A binder for this site on a putative pterin-4-alpha-carbinolamine dehydratase faced a mixed chemical problem. The largely helical surface set hydrophobic side chains, which favor burial, among charged ones, which are costly to strip of water without supplying a partner.

Target sequence: MSDLSREQCVKPQKGMPPLSGNEVDNLLPLAEGWLVIDSEEVPKLQKTFRFKRYKDALDFVVAVGWAADEQDHHPKITIEYGKVTVEWWTHVINGLHRNDFIMAAKTDEIYRSREDTKPRIS

Starting nanobody: QVQLVETGGGLVQPGGSLRLSCTASGFTSSAGPMTWYRQAPGKQRELVAVIFGITDSINYTDSVRGRFTISRDNTKNMVYLQMNSLKPEDTAVYYCNVLFSSSWGQGTQVTVSS

Predicted starting complex, target first:
């Protein structure tokens, strides 16, 4: 299974079509737990992440923001007590691009790499 | 561009210790997640440790847990990796980076020789 989190985003061309429904269906299994939502007439990838402490949620938001800047592809992030909702889409094509799935995978890896999100063994 | 300089590598016997240092320039590392990776010959680069900037939340790959310690000094814009109880399988080039950055420094060689 390919590891999207290791891929780098590429600059999309204005006016190119978004991913087709079939292309999305092929990519979506690689983005476990992400949903395609239609918001403001634009399809977006959305996932909610849970945290016990607000500071841990802030830490996650900052890490996602740094990854977005490194890849020059930016999300909508909503932080609330106990949860963060992240939405990825590609503004220049008003829809989904492979970049959005790459960033979803990187977002998942940031969450998975945090000590506060792992089960305690001892 | 972010510029990363890793130092502190060397040749050490099994059971020995080394402290690696990372100087980051071109940005402030204090808020972003900083990492150490390593790459042994013929292997892919692997994550060793991460420290998050807000809470100092830290995680390690299982093979180094309990032996390595990541830390940061925000006044010097430095990140460190203290490596204790070194084993031959720790032999690699070690790199520091911002999580998911595609820009890499030269790394610092660690060689643990029995």

Every structure and binding outcome here was computed, and none was measured. Residues are numbered sequentially along each chain, not by an antibody scheme.

## Mutant 1: positions 55 and 100

The nanobody's threonine 55 was changed to histidine and phenylalanine 100 to lysine. Thr55, in CDR2, had touched the target's Lys55 and hydrogen-bonded to its Asp59. Phe100, in CDR3, had rested against target Lys106, Glu109 and Ile110, its backbone bonding to Gln71. The mutant was predicted to bind far worse than the start, and no reliable pose emerged. Either losing the hydroxyl or placing a charge near Ile110 could have been responsible.

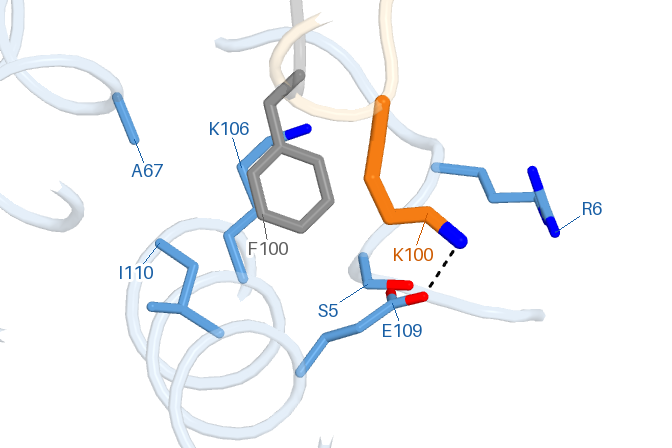
Phenylalanine 100 to lysine near Lys106, Glu109 and Ile110, with the old side chain gray, the new one orange and target residues blue. These views use one predicted model apiece and draw its polar contacts as dashes; only those that persist from model to model count as bonds in the text.

## Mutant 2: positions 54 and 98

Isoleucine 54 and valine 98 both became leucine. Ile54 had lain against the target's Asp59 and Val62, while Val98 grazed Trp66 and Glu70. Predicted binding was worse. Leu54 added target Leu58 and Leu98 met Trp66, but the nanobody's Pro33 left that ring. The extra contacts may have come with a poorer fit.

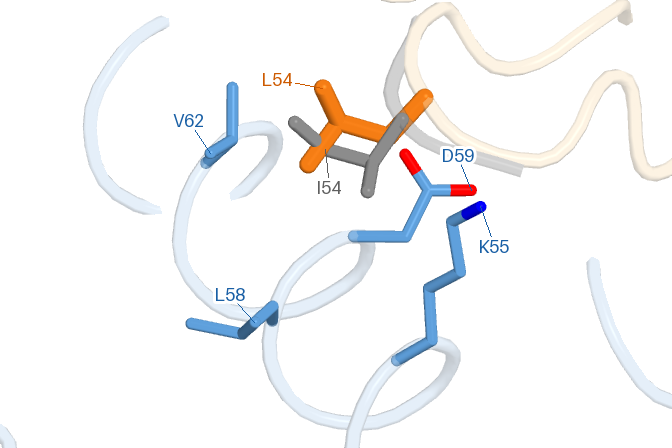
Isoleucine 54 to leucine beside target Leu58, Asp59 and Val62.

## Mutant 3: positions 52, 54 and 58

Three CDR2 swaps came together: phenylalanine 52 to arginine, isoleucine 54 to arginine and isoleucine 58 to tyrosine. Phe52 had contacted target Asp59, Ala63, Ile110 and Arg114, Ile54 lay alongside, and Ile58 brushed Glu115. The mutant was predicted to bind far worse and could not be placed with confidence. Despite the nearby aspartate, arginines probably made poor substitutes for hydrophobic packing.

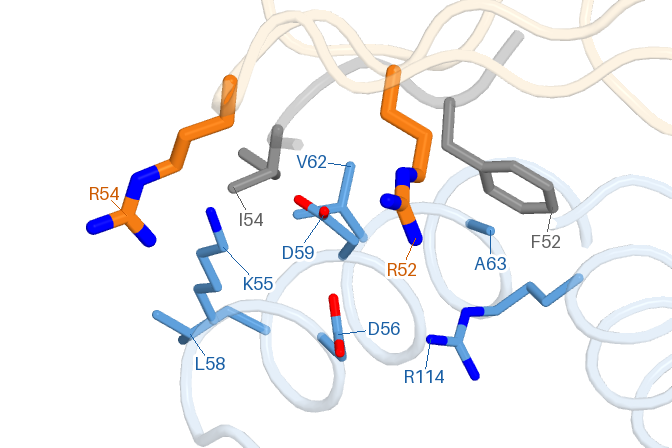
Phenylalanine 52 and isoleucine 54 to arginine near target Asp59, Val62 and Arg114.

## Mutant 4: position 52

Phenylalanine 52, set between the target's Asp59 and Arg114, was changed to tyrosine alone. This too was predicted to bind far worse, with no dependable pose. Since only a hydroxyl had been added, the site probably lacked room or a bonding partner for it.

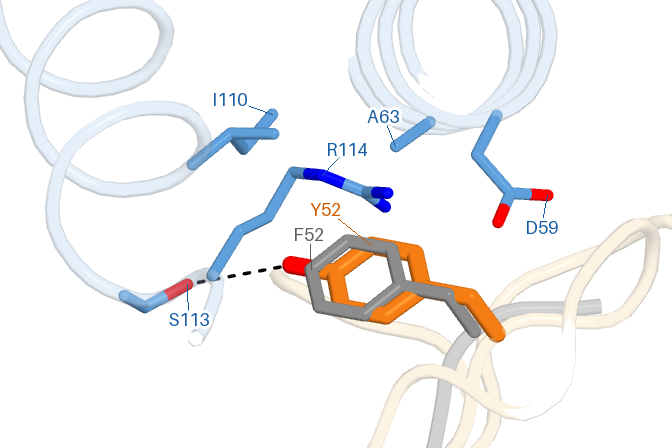
Phenylalanine 52 to tyrosine among target Asp59, Ala63, Ile110 and Arg114.

## Mutant 5: positions 55, 100 and 102

Threonine 55 became serine, phenylalanine 100 leucine and serine 102 lysine. Thr55 had bonded to target Asp59, Phe100 had covered Ile110, and Ser102 had scarcely reached Gln8. Predicted to bind better, this mutant became the current lead.

The pose shifted. Ser55 kept the Asp59 bonds, and Leu100 kept the packing but not the Gln71 bond. Lys102 hydrogen-bonded to target Glu70 as Ser101 ceased to, Ser57 gained a bond to target Arg53, and Phe52 left Ala63. The new bonds plausibly helped, although no single swap could be credited.

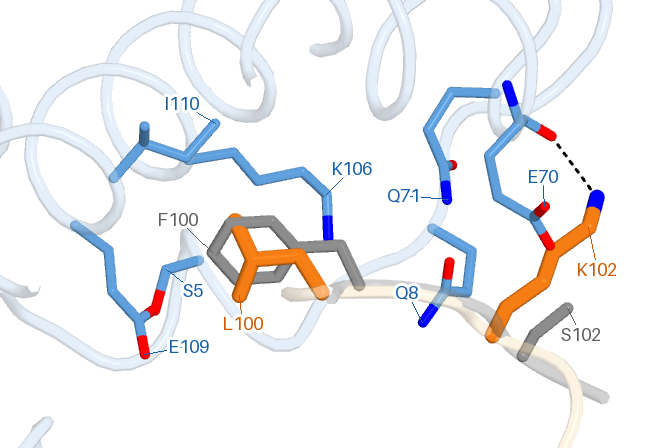
Phenylalanine 100 to leucine and serine 102 to lysine near target Glu70, Lys106 and Ile110.

## Mutant 6: positions 27 and 101

Phenylalanine 27 was changed to serine and serine 101 to aspartate. Phe27, in CDR1, had leaned on the target's Trp66, and Ser101 now only skimmed Glu70. The pair was predicted to bind worse than the current lead. Neither Ser27 nor Pro33 held Trp66, and Lys102 lost its backbone bond to Glu70. Asp101 sat near that glutamate, so repulsion may have compounded the lost packing.

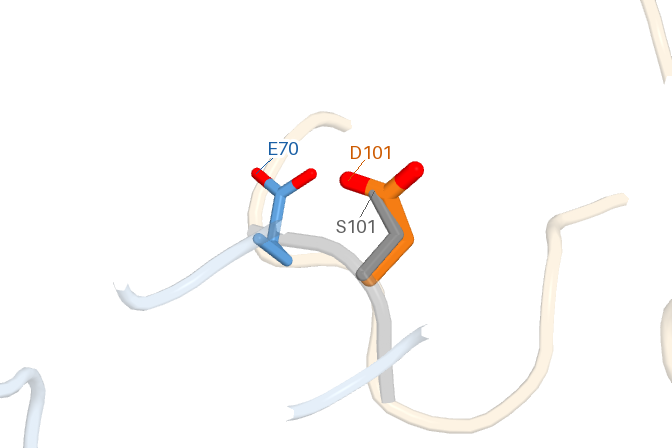
Serine 101 to aspartate beside target Glu70.

## Mutant 7: position 99

Leucine 99, which rested on the target's Ile110, was shortened to valine. The prediction was for worse binding. Val99 made no lasting contact, while Pro33 again left Trp66 and the Lys102 backbone bond disappeared. Leucine's reach apparently helped seat CDR3.

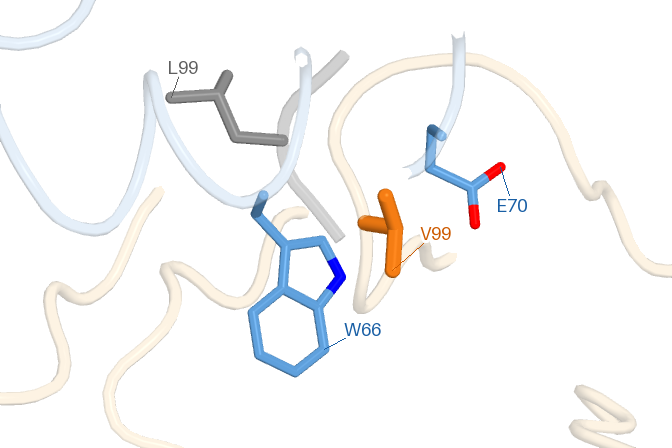
Leucine 99 to valine near target Trp66 and Glu70, with the old binder laid onto the new pose.

## Mutant 8: position 100

Leucine 100, lying against target Lys106, Glu109 and Ile110, became isoleucine. Predicted binding was essentially unchanged, and the swap was not kept. Ile100 retained those neighbors and added Ala67, and framework Gln44 bonded to target Arg6. The position seemed indifferent to where its side chain branched.

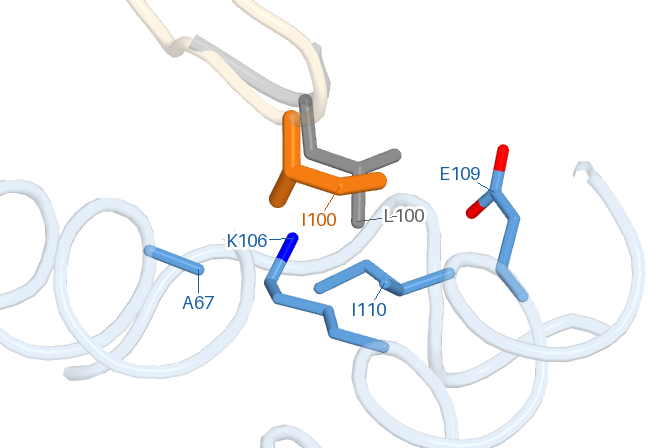
Leucine 100 to isoleucine among target Ala67, Lys106, Glu109 and Ile110.

## Mutant 9: position 101

Serine 101, at the fringe of the target's Glu70, was changed to glycine. This mutant was predicted to bind better and took over as the current lead. Gly101 remained marginal and Pro33 left Trp66, so the contacts did not explain the gain. Glycine may have allowed an easier turn in the loop.

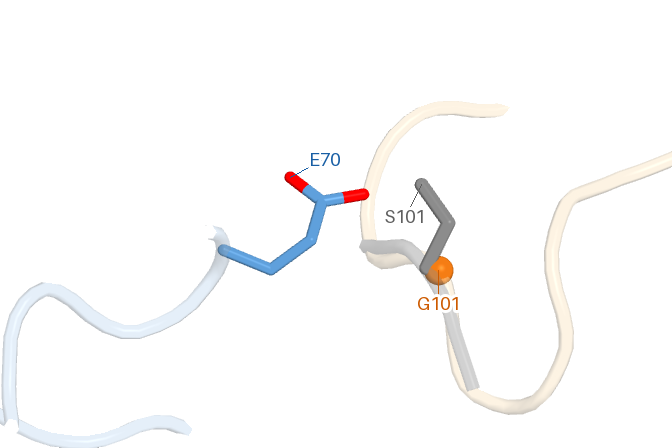
Serine 101 to glycine beside target Glu70.

## Mutant 10: position 50

Valine 50, only lightly touching the target's Ser113, became asparagine. The result was predicted to bind far worse. Asn50 was equally peripheral and Pro33 regained Trp66, leaving no explanation in the contacts. Perhaps the polar amide unsettled the nanobody's own packing beneath CDR2.

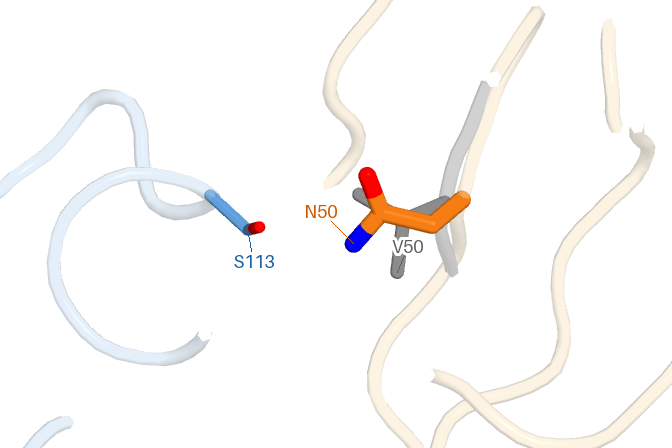
Valine 50 to asparagine near target Ser113.

## Mutant 11: position 31

Alanine 31, a CDR1 residue that grazed the target's Val62, was enlarged to leucine. The mutant was predicted to bind about as well as the current lead, which stayed in place. Leu31 still hardly met Val62, so its bulk probably pointed away from the interface.

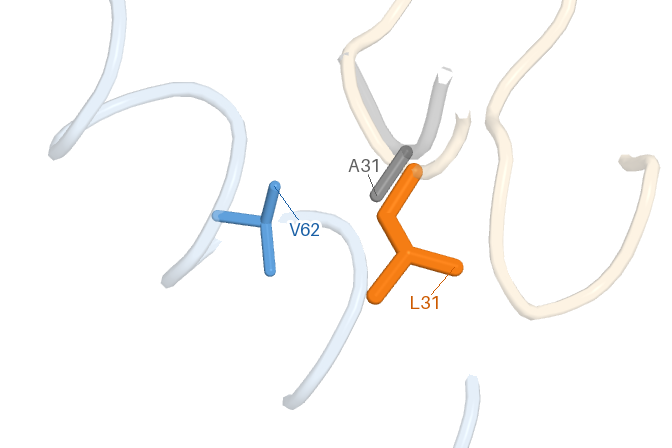
Alanine 31 to leucine near target Val62.

## Mutant 12: position 99

Leucine 99, by now contacting both Ile110 and Ser113 of the target, was changed to isoleucine. This isomer was predicted to bind worse. Ile99 kept Ile110 but missed Ser113. Like valine, it branches beside the backbone, which suggested that shape mattered as well as hydrophobicity.

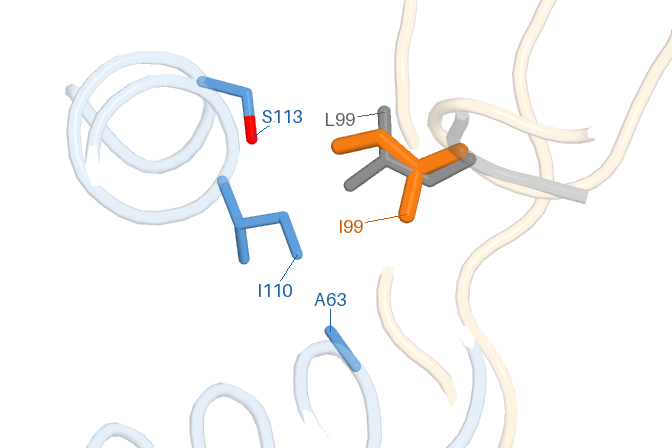
Leucine 99 to isoleucine near target Ala63, Ile110 and Ser113.

## Mutant 13: position 99

The same leucine 99, spanning target Ile110 and Ser113, next became threonine. Predicted binding was far worse. Thr99 reached only Ile110, and the nanobody's Ser55 came away from target Lys55. Threonine probably combined valine's awkward shape with the cost of a hydroxyl against a hydrophobic neighbor.

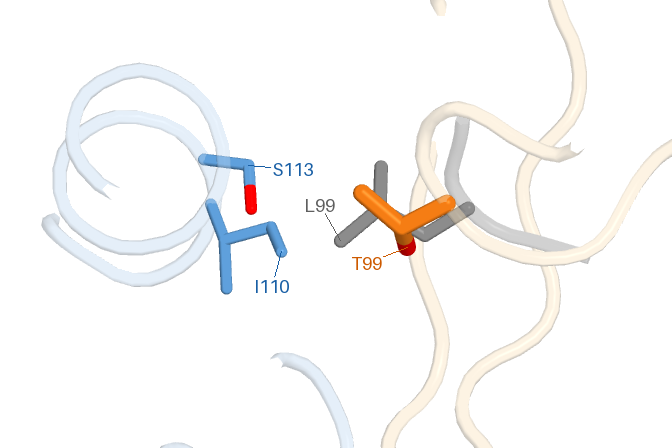
Leucine 99 to threonine beside target Ile110 and Ser113.

## Mutant 14: positions 29 and 53

Serine 29 became methionine and glycine 53 aspartate. Ser29 had touched the target's Trp66, and Gly53 had skirted Asp59. Together the swaps were predicted to bind worse. Met29 found no stable contact, and Asp53 stayed at the edge of Asp59. Lost packing, like charges or a less flexible CDR2 could each have contributed.

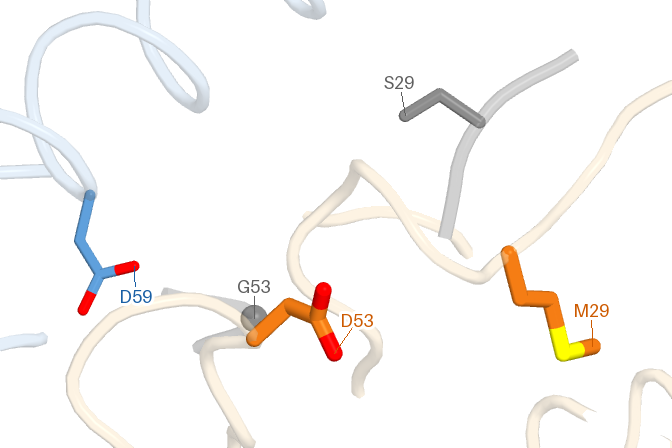
Glycine 53 to aspartate, from the mutant also carrying serine 29 to methionine, near target Asp59, with the old binder laid onto the new pose.

## Mutant 15: positions 27 and 32

Phenylalanine 27 was changed to methionine and glycine 32 to leucine. Phe27 had lain on the target's Trp66, whereas Gly32 barely reached Val62 and Trp66. The mutant was predicted to bind better and became the current lead. Met27 made no steady contact, but Leu32 and framework Val2 now packed against Trp66. The pair apparently covered the indole ring more favorably with aliphatic side chains.

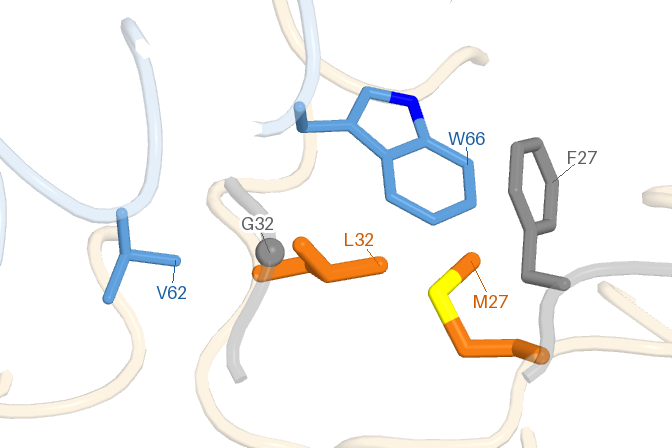
Glycine 32 to leucine and phenylalanine 27 to methionine near target Val62 and Trp66.

## Mutant 16: positions 32, 58 and 59

Leucine 32 became valine, while isoleucine 58 and asparagine 59 became tyrosine. Leu32 had covered target Trp66, Ile58 had brushed Glu115, and Asn59 had touched Glu115 and bonded to the Ser113 backbone. This combination was predicted to bind far worse. Val32 kept Trp66, but Val2 lost it. Tyr58 stayed peripheral, Tyr59 spread over target Ser113, Arg114 and Glu115, and the Tyr60 backbone bonded to Glu115. These gains seemingly failed to offset the lost asparagine bond and thinner tryptophan cover.

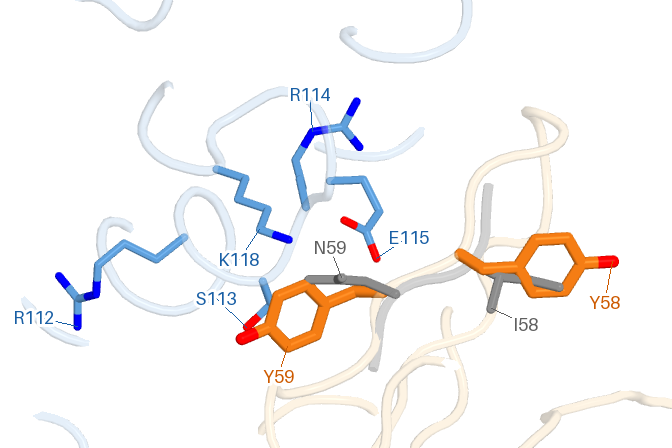
Asparagine 59 and isoleucine 58 to tyrosine near target Ser113, Arg114 and Glu115.

## Mutant 17: positions 33 and 99

Proline 33 was changed to arginine and leucine 99 to valine. Pro33 had sat on the target's Ala63, and Leu99 on Ile110 and Ser113. Binding was predicted to be far worse. Arg33 reached Ile110 and bonded to Ser113, while Val99 touched Ala63 and Ile110. Valine had already fared poorly alone, and a bulky charge in this hydrophobic patch may have added to the cost.

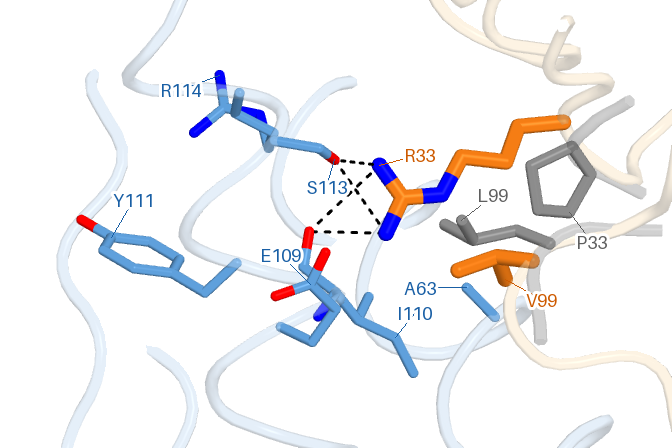
Leucine 99 to valine and proline 33 to arginine near target Ala63, Ile110 and Ser113.

## Mutant 18: positions 100 and 103

Leucine 100 became glycine and serine 103 asparagine. Leu100 had packed against target Lys106, Glu109 and Ile110, and Ser103 had grazed Glu70. The mutant was predicted to bind much as before and was not kept. Gly100 and Asn103 hardly touched the target, while framework Leu47 gained Ser113. The packing at position 100 was apparently dispensable, or was compensated elsewhere.

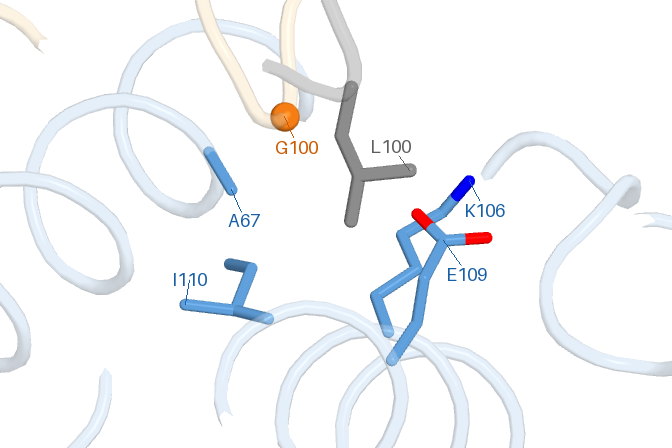
Leucine 100 to glycine near target Ala67, Lys106, Glu109 and Ile110.

## What the target favored

The best design was mutant 15, which carried Met27, Leu32, Ser55, Leu100, Gly101 and Lys102. It was predicted to bind far better than the start, with a confidently modelled interface.

Final nanobody: QVQLVETGGGLVQPGGSLRLSCTASGMTSSALPMTWYRQAPGKQRELVAVIFGISDSINYTDSVRGRFTISRDNTKNMVYLQMNSLKPEDTAVYYCNVLLGKSWGQGTQVTVSS

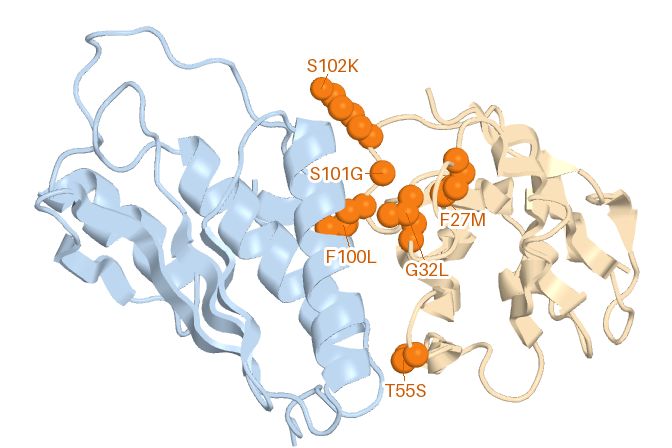
The final complex, with the target pale blue, the binder pale orange and side chains that differ from the start as orange spheres.

The predictions favored a hydrophobic center, with the nanobody's Phe52 against target Asp59 and Arg114, Leu99 against Ile110 and Ser113, and Pro33 on Ala63. Target Trp66 was well served by aliphatic cover from Val2, Leu32 and Val98. Around this center, the favored design used a small hydroxyl at position 55 and the Ile54 backbone to bond to target Asp59, Asn59 to bond to Ser113, and Lys102 to engage Glu70 after a glycine at 101. Positions 31 and 100 appeared tolerant.

The clearest things to avoid, according to the predictions, were tyrosine at 52, asparagine at 50, and side chains branched next to the backbone at 99. Arginines in the center and aspartates beside the target's acidic residues also looked unfavorable, although these were tested only alongside other swaps.